# Side-chain mutations in a minibinder against a Lamiales PB1 domain-containing protein

The target is a PB1 domain-containing protein from Lamiales.

Target sequence: MERHNSNLNNGNKVKLLCSYGGKILSRPTDHQLTYVGGDTKILAVDRTVKFSEIAAKLNSLCNRNDSSEISLKYQLPGEDLDALVSLIDDDDVEHMMVEYERMQRISTKPTRLRIFIFDISGPPLRR

Starting binder sequence: DRRARLFGKMIRRMGNPDLTRAADRLVDFIRRGGRAEDLDRELEAALESLNEHEQRILRRQRGFLADAVEEVRRNQ

Computed backbone of the complex, before any changes:
């Protein structure tokens, strides 16, 4: 098994911030939406991941062992919590990955997309 | 025109009719082979009927839309 030097780029992995178990609430003072509570972990997936696999990985990440269905949404950088984007099928995964790659090209800092994991009865998107 | 389709789908899922109408204008511009130098003018025109929040959403998509324009150009 051959060891490669440290400058070899392995570009198949994408790292996502994944938040679950919390709630989106309005701050009383300025009404800004915040994500309160829960946990946030990093998930690494192949660039070519399909929706069913990423959904399965996200279920496993948050230690779910019930039959509850989940709702997935992601946040584009610089957008507020009232503009989350749904992640429902392979087209949505592809759009997310295209945006991730674009941000990585133009950013001087590591940029990560953030996925929010809700139970199917979780909070609806609204202003 | 794959990027244009993805953009339109993402916006439509937000469930805002005014935003969807603006995005459809941009999708049509791209699908008809709109040129990169015209993109900012078309974006500004699409924003005219939108509120500040909606405008922010579309302005953030400028880079993705530029990629979509280039995609169509390369496929001609």
């Amino acid at each position: 098994m051959e060891r490669h030097n440290s400058n070899l780029n392995n570009g198949n992995k994408v790292k996502l911030l994944c938040s679950y178990g919390g709630k989106i609430l309005s701050r009383p003072t300025d009404h800004q939406l915040t994500y309160v509570g829960g946990d946030t972990k990093i998930l690494a997936v192949d660039r070519t991941v399909k929706f069913s696999e990423i959904a399965a990985k996200l279920n496993s990440l948050c230690n779910r062992n019930d039959s509850s269905e989940i709702s997935l949404k992601y946040q584009l950088p610089g957008e507020d919590l009232d503009a989350l984007v749904s992640l429902i099928d392979d087209d949505d995964v592809e759009h997310m990955m295209v945006e991730y790659e674009r941000m990585q090209r133009i950013s001087t800092k590591p940029t990560r997309l953030r996925i929010f994991i809700f139970d199917i009865s979780g909070p609806p998107l609204r202003r | 025109d794959r990027r244009a389709r993805l953009f339109g789908k993402m916006i439509r899922r937000m469930g805002n009719p005014d935003l969807t109408r603006a995005a459809d204008r941009l999708v049509d511009f791209i699908r008809r082979g709109g040129r990169a130098e015209d993109l900012d003018r078309e974006l500004e025109a699409a924003l005219e009927s939108l509120n500040e929040h909606e405008q922010r959403i579309l302005r953030r998509q400028r880079g993705f839309l530029a990629d979509a324009v280039e995609e169509v150009r390369r496929n001609q």

All structures and outcomes described here are computed predictions, and none has been checked by experiment.

## 1. Gly63→Asn

The design with Gly63→Asn, in the binder's fourth helix, is predicted to bind more weakly than the starting sequence, which remains the baseline. Asparagine packs against target Arg102, which glycine only grazes, but binder Arg13 loses its salt bridge to target Asp89. The new contact may not repay that loss.

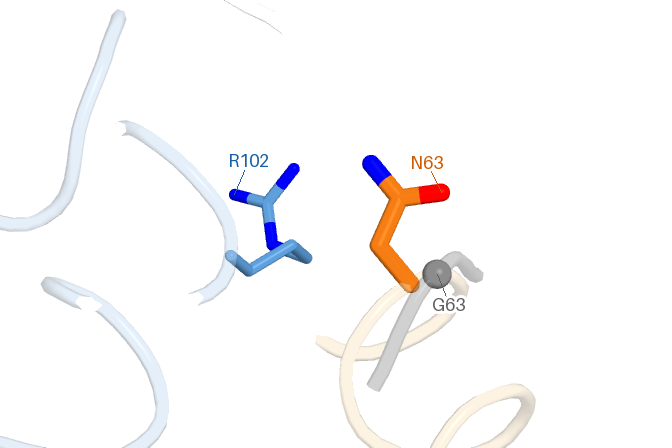
Gly63→Asn beside target Arg102, with the old side chain in gray, the new one in orange and target residues in blue. Throughout, dashed lines are the polar contacts of just the one model drawn; the description keeps to bonds found in a majority of the models.

## 2. Gln61→Arg

Gln61→Arg, also in helix 4, leaves predicted affinity about the same and is not kept. Glutamine merely brushes target Leu76, His95 and Glu99, whereas arginine forms salt bridges with Glu79 and Glu99. Binder Arg13 gains contacts with target Ser86, but binder Arg2, Leu6 and Phe64 each lose some packing, which may cancel the gains.

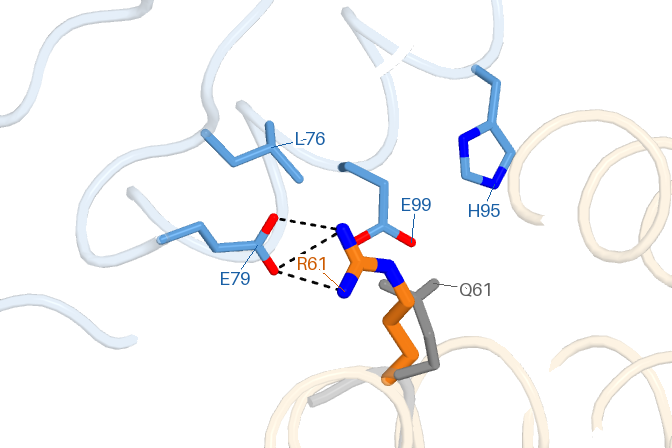
Gln61→Arg with target Leu76, Glu79, His95 and Glu99.

## 3. Arg13→Tyr

With Arg13→Tyr in helix 1, the design is expected to be a much weaker binder, and the baseline stands. Arginine lies against target Ile88 and pairs with Asp89 and Asp92, whereas the variant cannot be placed reliably on the target. A neutral ring is probably a poor substitute for a flexible cation beside two carboxylates.

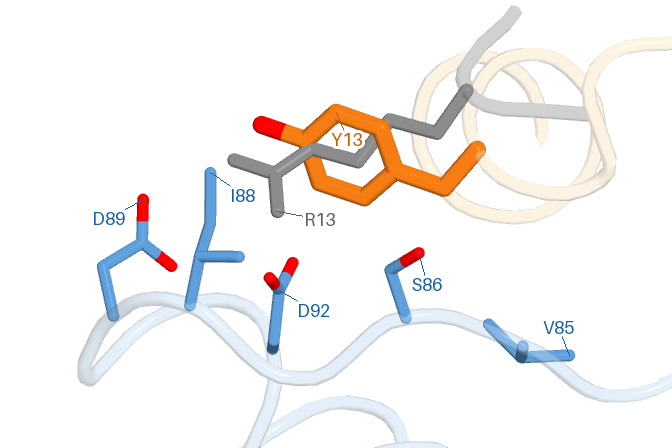
Arg13→Tyr with target Val85, Ser86, Ile88, Asp89 and Asp92.

## 4. Gly15→Trp

Gly15→Trp, in the loop after helix 1, is expected to enhance affinity greatly and becomes the baseline. Glycine makes no lasting contact, while tryptophan packs against target Ser86 and hydrogen-bonds to it. Nearby, binder Arg13 gains a backbone-to-backbone hydrogen bond with Ser86 and packing against Ser86 and Asp92. Anchoring this stretch of the target appears to outweigh some packing lost by binder Arg2 and Phe64.

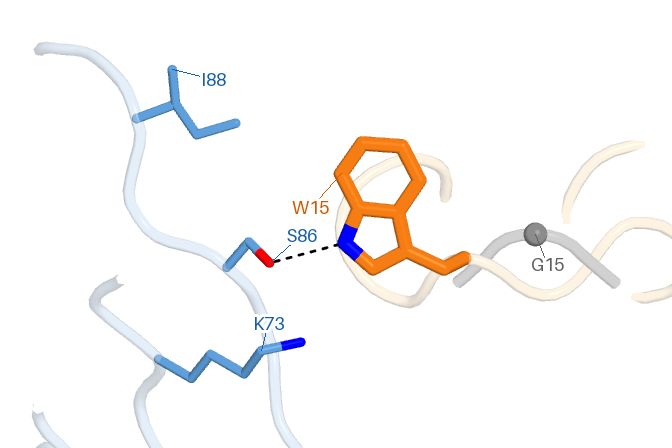
Gly15→Trp with target Lys73, Ser86 and Ile88.

## 5. Lys9→Asp

Lys9→Asp, in helix 1, is far inferior by the score to the Trp15 baseline and is discarded. Lysine forms salt bridges with target Asp89 and Asp91 and packs against the latter. The variant has no dependable modelled arrangement, plausibly because the charge reversal turns attraction to this acidic patch into repulsion.

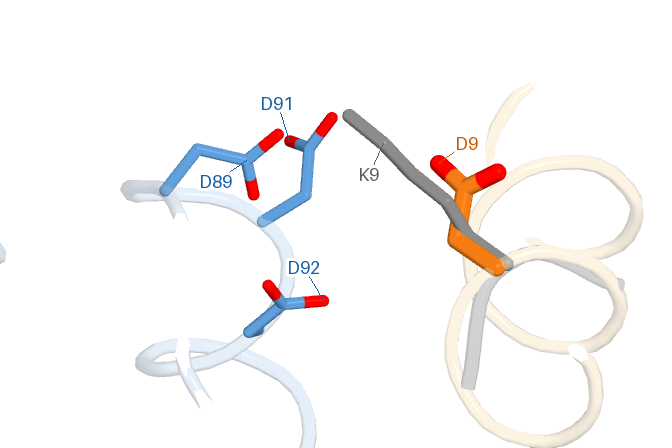
Lys9→Asp laid onto the earlier design's pose, with target Asp89, Asp91 and Asp92.

## 6. Arg56→His

Predicted binding is essentially unchanged by Arg56→His in helix 4, so arginine stays. Its salt bridge to target Glu79 gives way to a hydrogen bond from histidine to the same residue. A polar contact seems sufficient here, perhaps because binder Arg60 also supplies positive charge nearby.

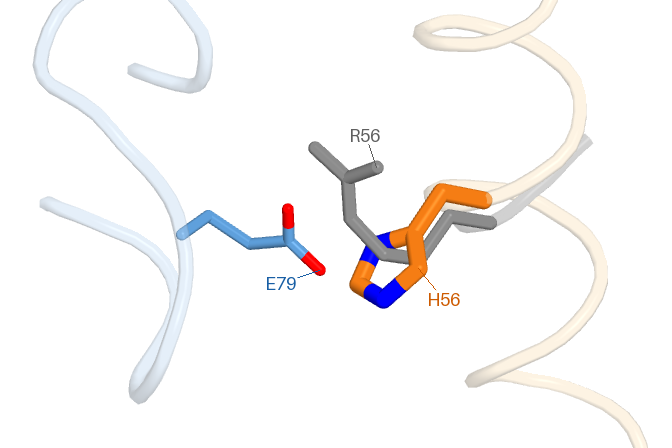
Arg56→His with target Glu79.

## 7. Gln61→Arg with Trp15 present

Made on the Trp15 baseline, Gln61→Arg is predicted to bind more tightly and is carried forward. Glutamine's hydrogen bond to target Glu99 is replaced by salt bridges to Glu79 and Glu99 and packing against Leu76. Binder Arg60 shifts its hydrogen bond from the backbone of target Pro77 to that of Gly78. The packing losses that accompany this mutation in design 2 do not recur, which may explain why the same salt bridges now pay off.

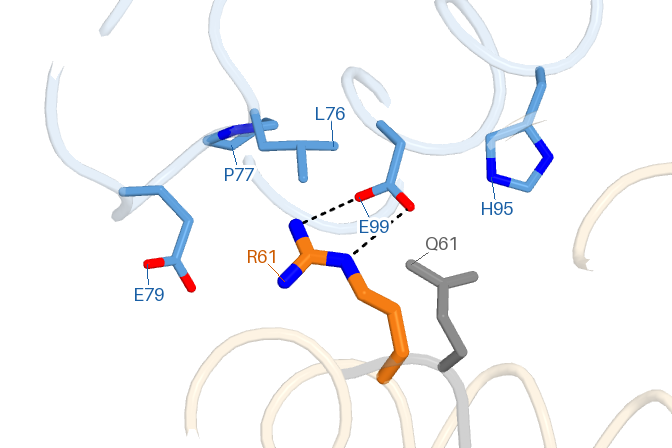
Gln61→Arg with target Leu76, Pro77, Glu79, His95 and Glu99.

## 8. Phe64→His

Phe64→His, in helix 4, is expected to reduce affinity sharply relative to the Trp15/Arg61 baseline and is dropped. Phenylalanine rests on target His95 and Val98. Histidine instead lies against Glu99 and Arg102 and hydrogen-bonds to both. These polar contacts apparently cannot replace a hydrophobic ring covering the original patch.

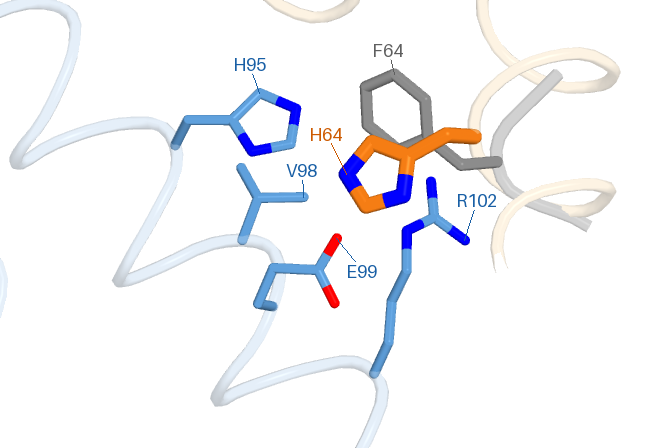
Phe64→His with target His95, Val98, Glu99 and Arg102.

## 9. Asp18→Glu

Asp18→Glu, in helix 2, is about level with the baseline by the score and is not adopted. Neither side chain holds a contact with the target, and the charge is conserved. Several contacts elsewhere rearrange, with binder Arg56 switching from target Glu79 to Asp80, but to no evident net effect.

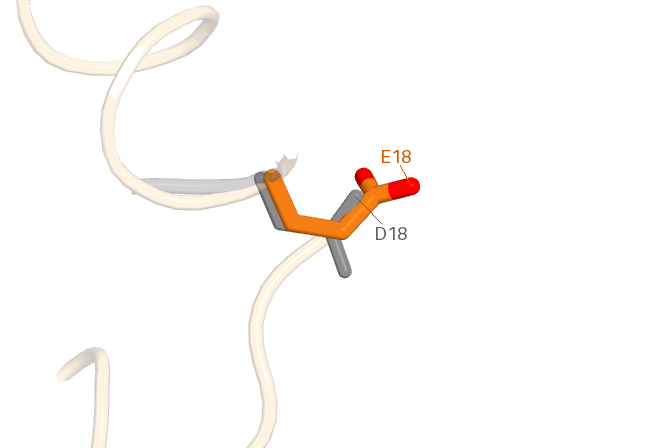
Asp18→Glu, with no target residue close enough to be drawn.

## 10. Met10→Ile

The Met10→Ile design, altered in helix 1, is predicted to bind far more weakly, and methionine is retained. Methionine packs against target Leu76, Val85 and His95, while isoleucine reaches only the last two. Binder Arg5 also loses its salt bridge to target Asp91, and binder Leu6 its packing on Asp91 and Glu94. The shorter, β-branched side chain may both underfill the site and disturb the seating of the helix.

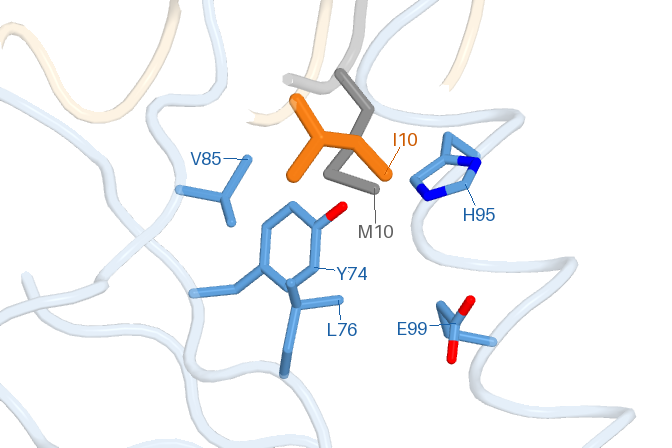
Met10→Ile with target Tyr74, Leu76, Val85, His95 and Glu99.

## 11. Arg60→Lys

Arg60→Lys, in helix 4, is expected to give a much weaker binder and is set aside. Both residues hydrogen-bond to the backbone of target Gly78, but only arginine also packs against Glu79 and forms a salt bridge with it. Charge alone seems insufficient, since the broad guanidinium group can probably engage backbone and carboxylate together in a way that lysine's single amine cannot.

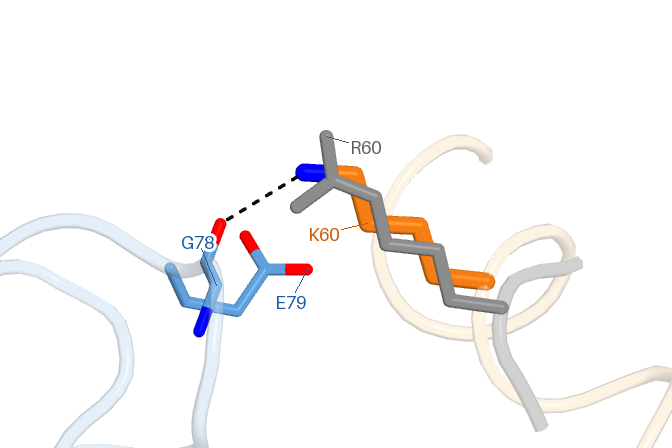
Arg60→Lys with target Gly78 and Glu79.

## 12. Leu39→Phe

Leu39→Phe, in helix 3, makes little difference to predicted affinity, and the baseline is unchanged. Neither residue engages the target steadily. Contacts shift elsewhere, with binder Met14 and Arg61 leaving target Leu76 and binder Ile57 meeting target Ala83, but the changes appear to balance.

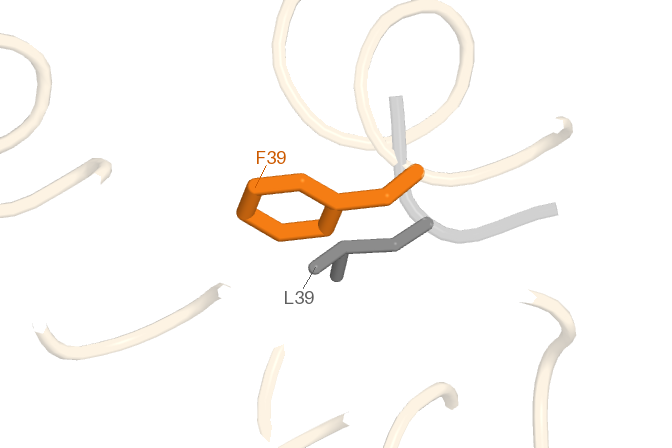
Leu39→Phe, with no target residue near enough to be shown.

## 13. Arg13→Ser

By the score, Arg13→Ser is greatly inferior, so it is not retained. In the baseline, this helix 1 arginine hydrogen-bonds backbone to backbone with target Ser86, packs against Ser86, Ile88 and Asp92, and pairs with Asp89 and Asp92. With serine, the binder's placement becomes uncertain. That both a small and an aromatic replacement fare badly suggests a need for length and positive charge together.

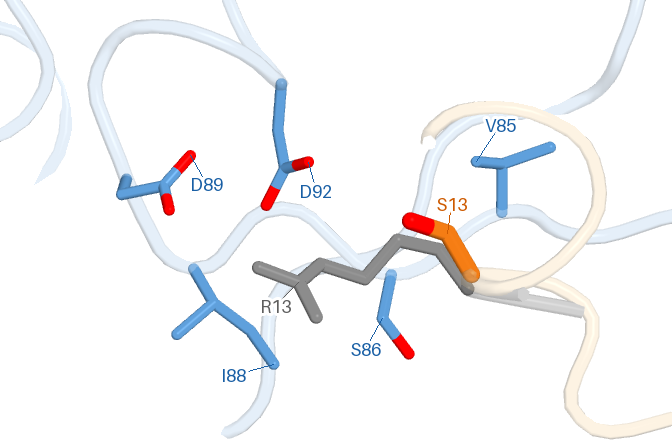
Arg13→Ser laid onto the earlier design's pose, with target Val85, Ser86, Ile88, Asp89 and Asp92.

## 14. Phe64→Trp

Phe64→Trp is predicted to bind much more weakly, leaving the baseline in place. Tryptophan preserves the packing on target His95 and Val98 and extends it to Glu99. However, binder Arg3 comes close to the like-charged target Arg102, while binder Leu6 and Met14 lose packing on target Glu94 and Leu76, respectively. The bulky double ring may push the binder into a less favorable position.

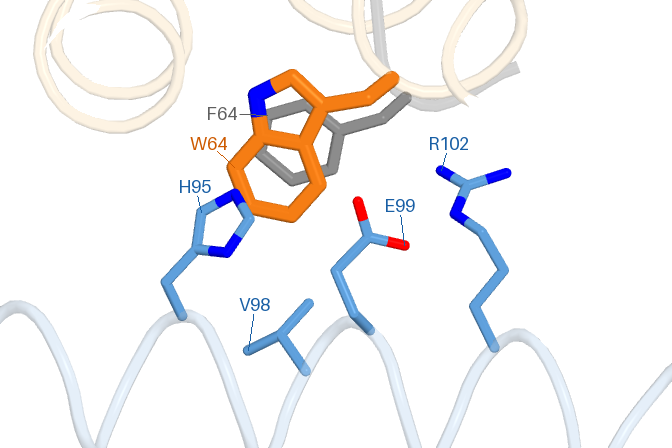
Phe64→Trp with target His95, Val98, Glu99 and Arg102.

## 15. Phe64→Tyr

The Phe64→Tyr design is expected to be a stronger binder and becomes the baseline. Tyrosine keeps the contacts with target His95 and Val98 and adds packing against Arg102. Among other shifts, binder Arg2 gains a salt bridge to target Asp91, while binder Arg56 loses one to Glu79. Taken with histidine and tryptophan, this suggests that the site suits a single six-membered ring, with room for a hydroxyl at its edge.

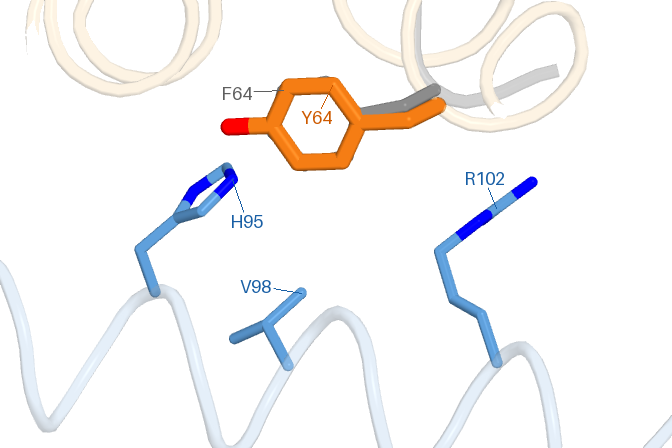
Phe64→Tyr with target His95, Val98 and Arg102.

## 16. Phe7→Ile

Against the Trp15/Arg61/Tyr64 baseline, Phe7→Ile is expected to reduce affinity severely and is discarded. This helix 1 phenylalanine makes only glancing contact with target His95, yet the variant yields no trustworthy complex. The contacts do not explain the loss, although the ring may support the binder's own fold.

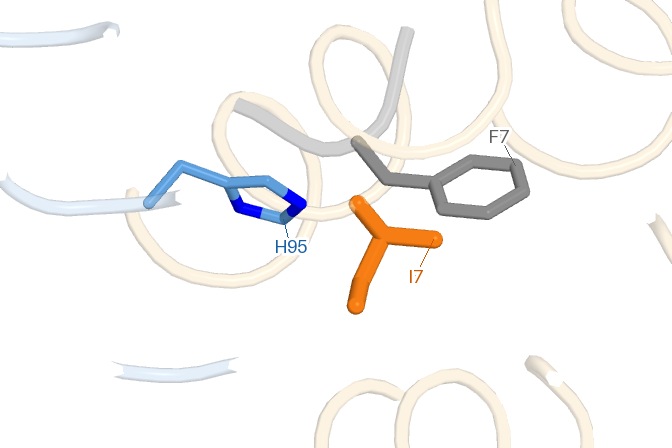
Phe7→Ile laid onto the earlier design's pose, with target His95.

## 17. Asp67→Pro

Much weaker binding is predicted for Asp67→Pro, and aspartate stays. The baseline has a salt bridge from this position to target Arg102, while the variant finds no convincing position on the target. Proline removes the charge and probably also distorts helix 4, as it lacks a backbone amide hydrogen. The two effects cannot be separated here.

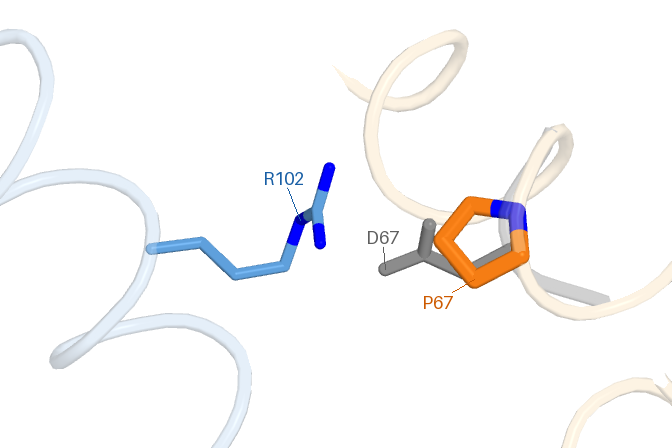
Asp67→Pro laid onto the earlier design's pose, with target Arg102.

## 18. Arg61→Asp

Arg61→Asp proves far inferior by the score and is not carried forward. Arginine bridges target Glu79 and Glu99, whereas aspartate puts a negative charge beside Glu99 and pairs with Arg102 instead. Binder Arg2, Arg13 and His53 each lose a contact as well. The new salt bridge seems poor compensation for two lost ones and the added repulsion.

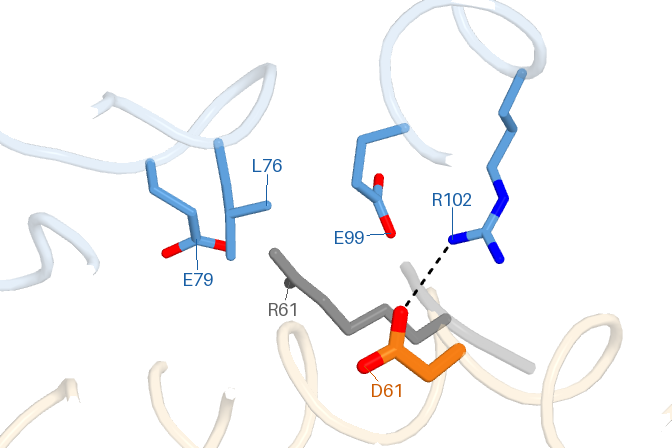
Arg61→Asp with target Leu76, Glu79, Glu99 and Arg102.

## 19. Arg2→Lys

With Arg2→Lys, at the start of helix 1, predicted affinity holds roughly steady, and the baseline is kept. Arginine forms salt bridges with target Asp91 and Glu94, and lysine retains only the one to Glu94. The bridge to Asp91 therefore seems dispensable, perhaps because binder Lys9 also pairs with that residue.

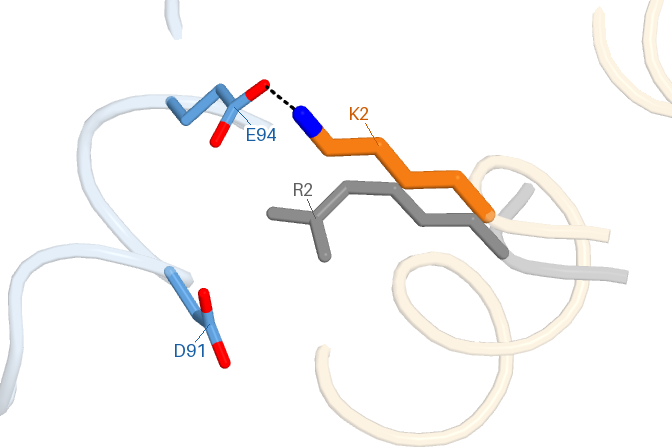
Arg2→Lys with target Asp91 and Glu94.

## What the target favors in a binder

The best design overall is design 15, which carries Gly15→Trp/Gln61→Arg/Phe64→Tyr. It is predicted to bind far more tightly than the starting sequence, and its interface is modelled with confidence.

Final binder sequence: DRRARLFGKMIRRMWNPDLTRAADRLVDFIRRGGRAEDLDRELEAALESLNEHEQRILRRRRGYLADAVEEVRRNQ

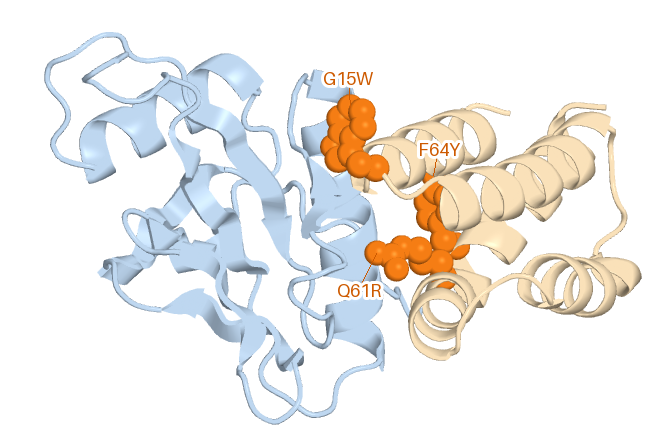
The whole final complex, with the target in pale blue, the binder in pale orange and the side chains that differ from the start as orange spheres.

The predictions favor long, positively charged side chains facing two acidic regions of the target. On helix 1, binder Lys9 and Arg13 meet target Asp89, Asp91 and Asp92. On helix 4, binder Arg60 engages target Glu79 and the adjacent loop backbone, while binder Arg61 spans Glu79 and Glu99. Target Arg102 calls for the opposite charge, supplied by binder Asp67.

Among the uncharged contacts, the predictions favor methionine at binder position 10 against target Val85 and His95, tryptophan at 15 against Ser86, and tyrosine at 64 over His95, Val98 and Arg102. Binder Phe7 appears worth preserving despite its minimal contact, whereas positions 2, 18, 39 and 56 tolerate the replacements tried.

The predictions disfavor acidic residues at binder positions 9 and 61, loss of arginine at 13 or 60, isoleucine at 7 or 10, asparagine at 63, histidine or tryptophan at 64, and proline at 67. An added contact appears to help only when the rest of the interface stays well seated.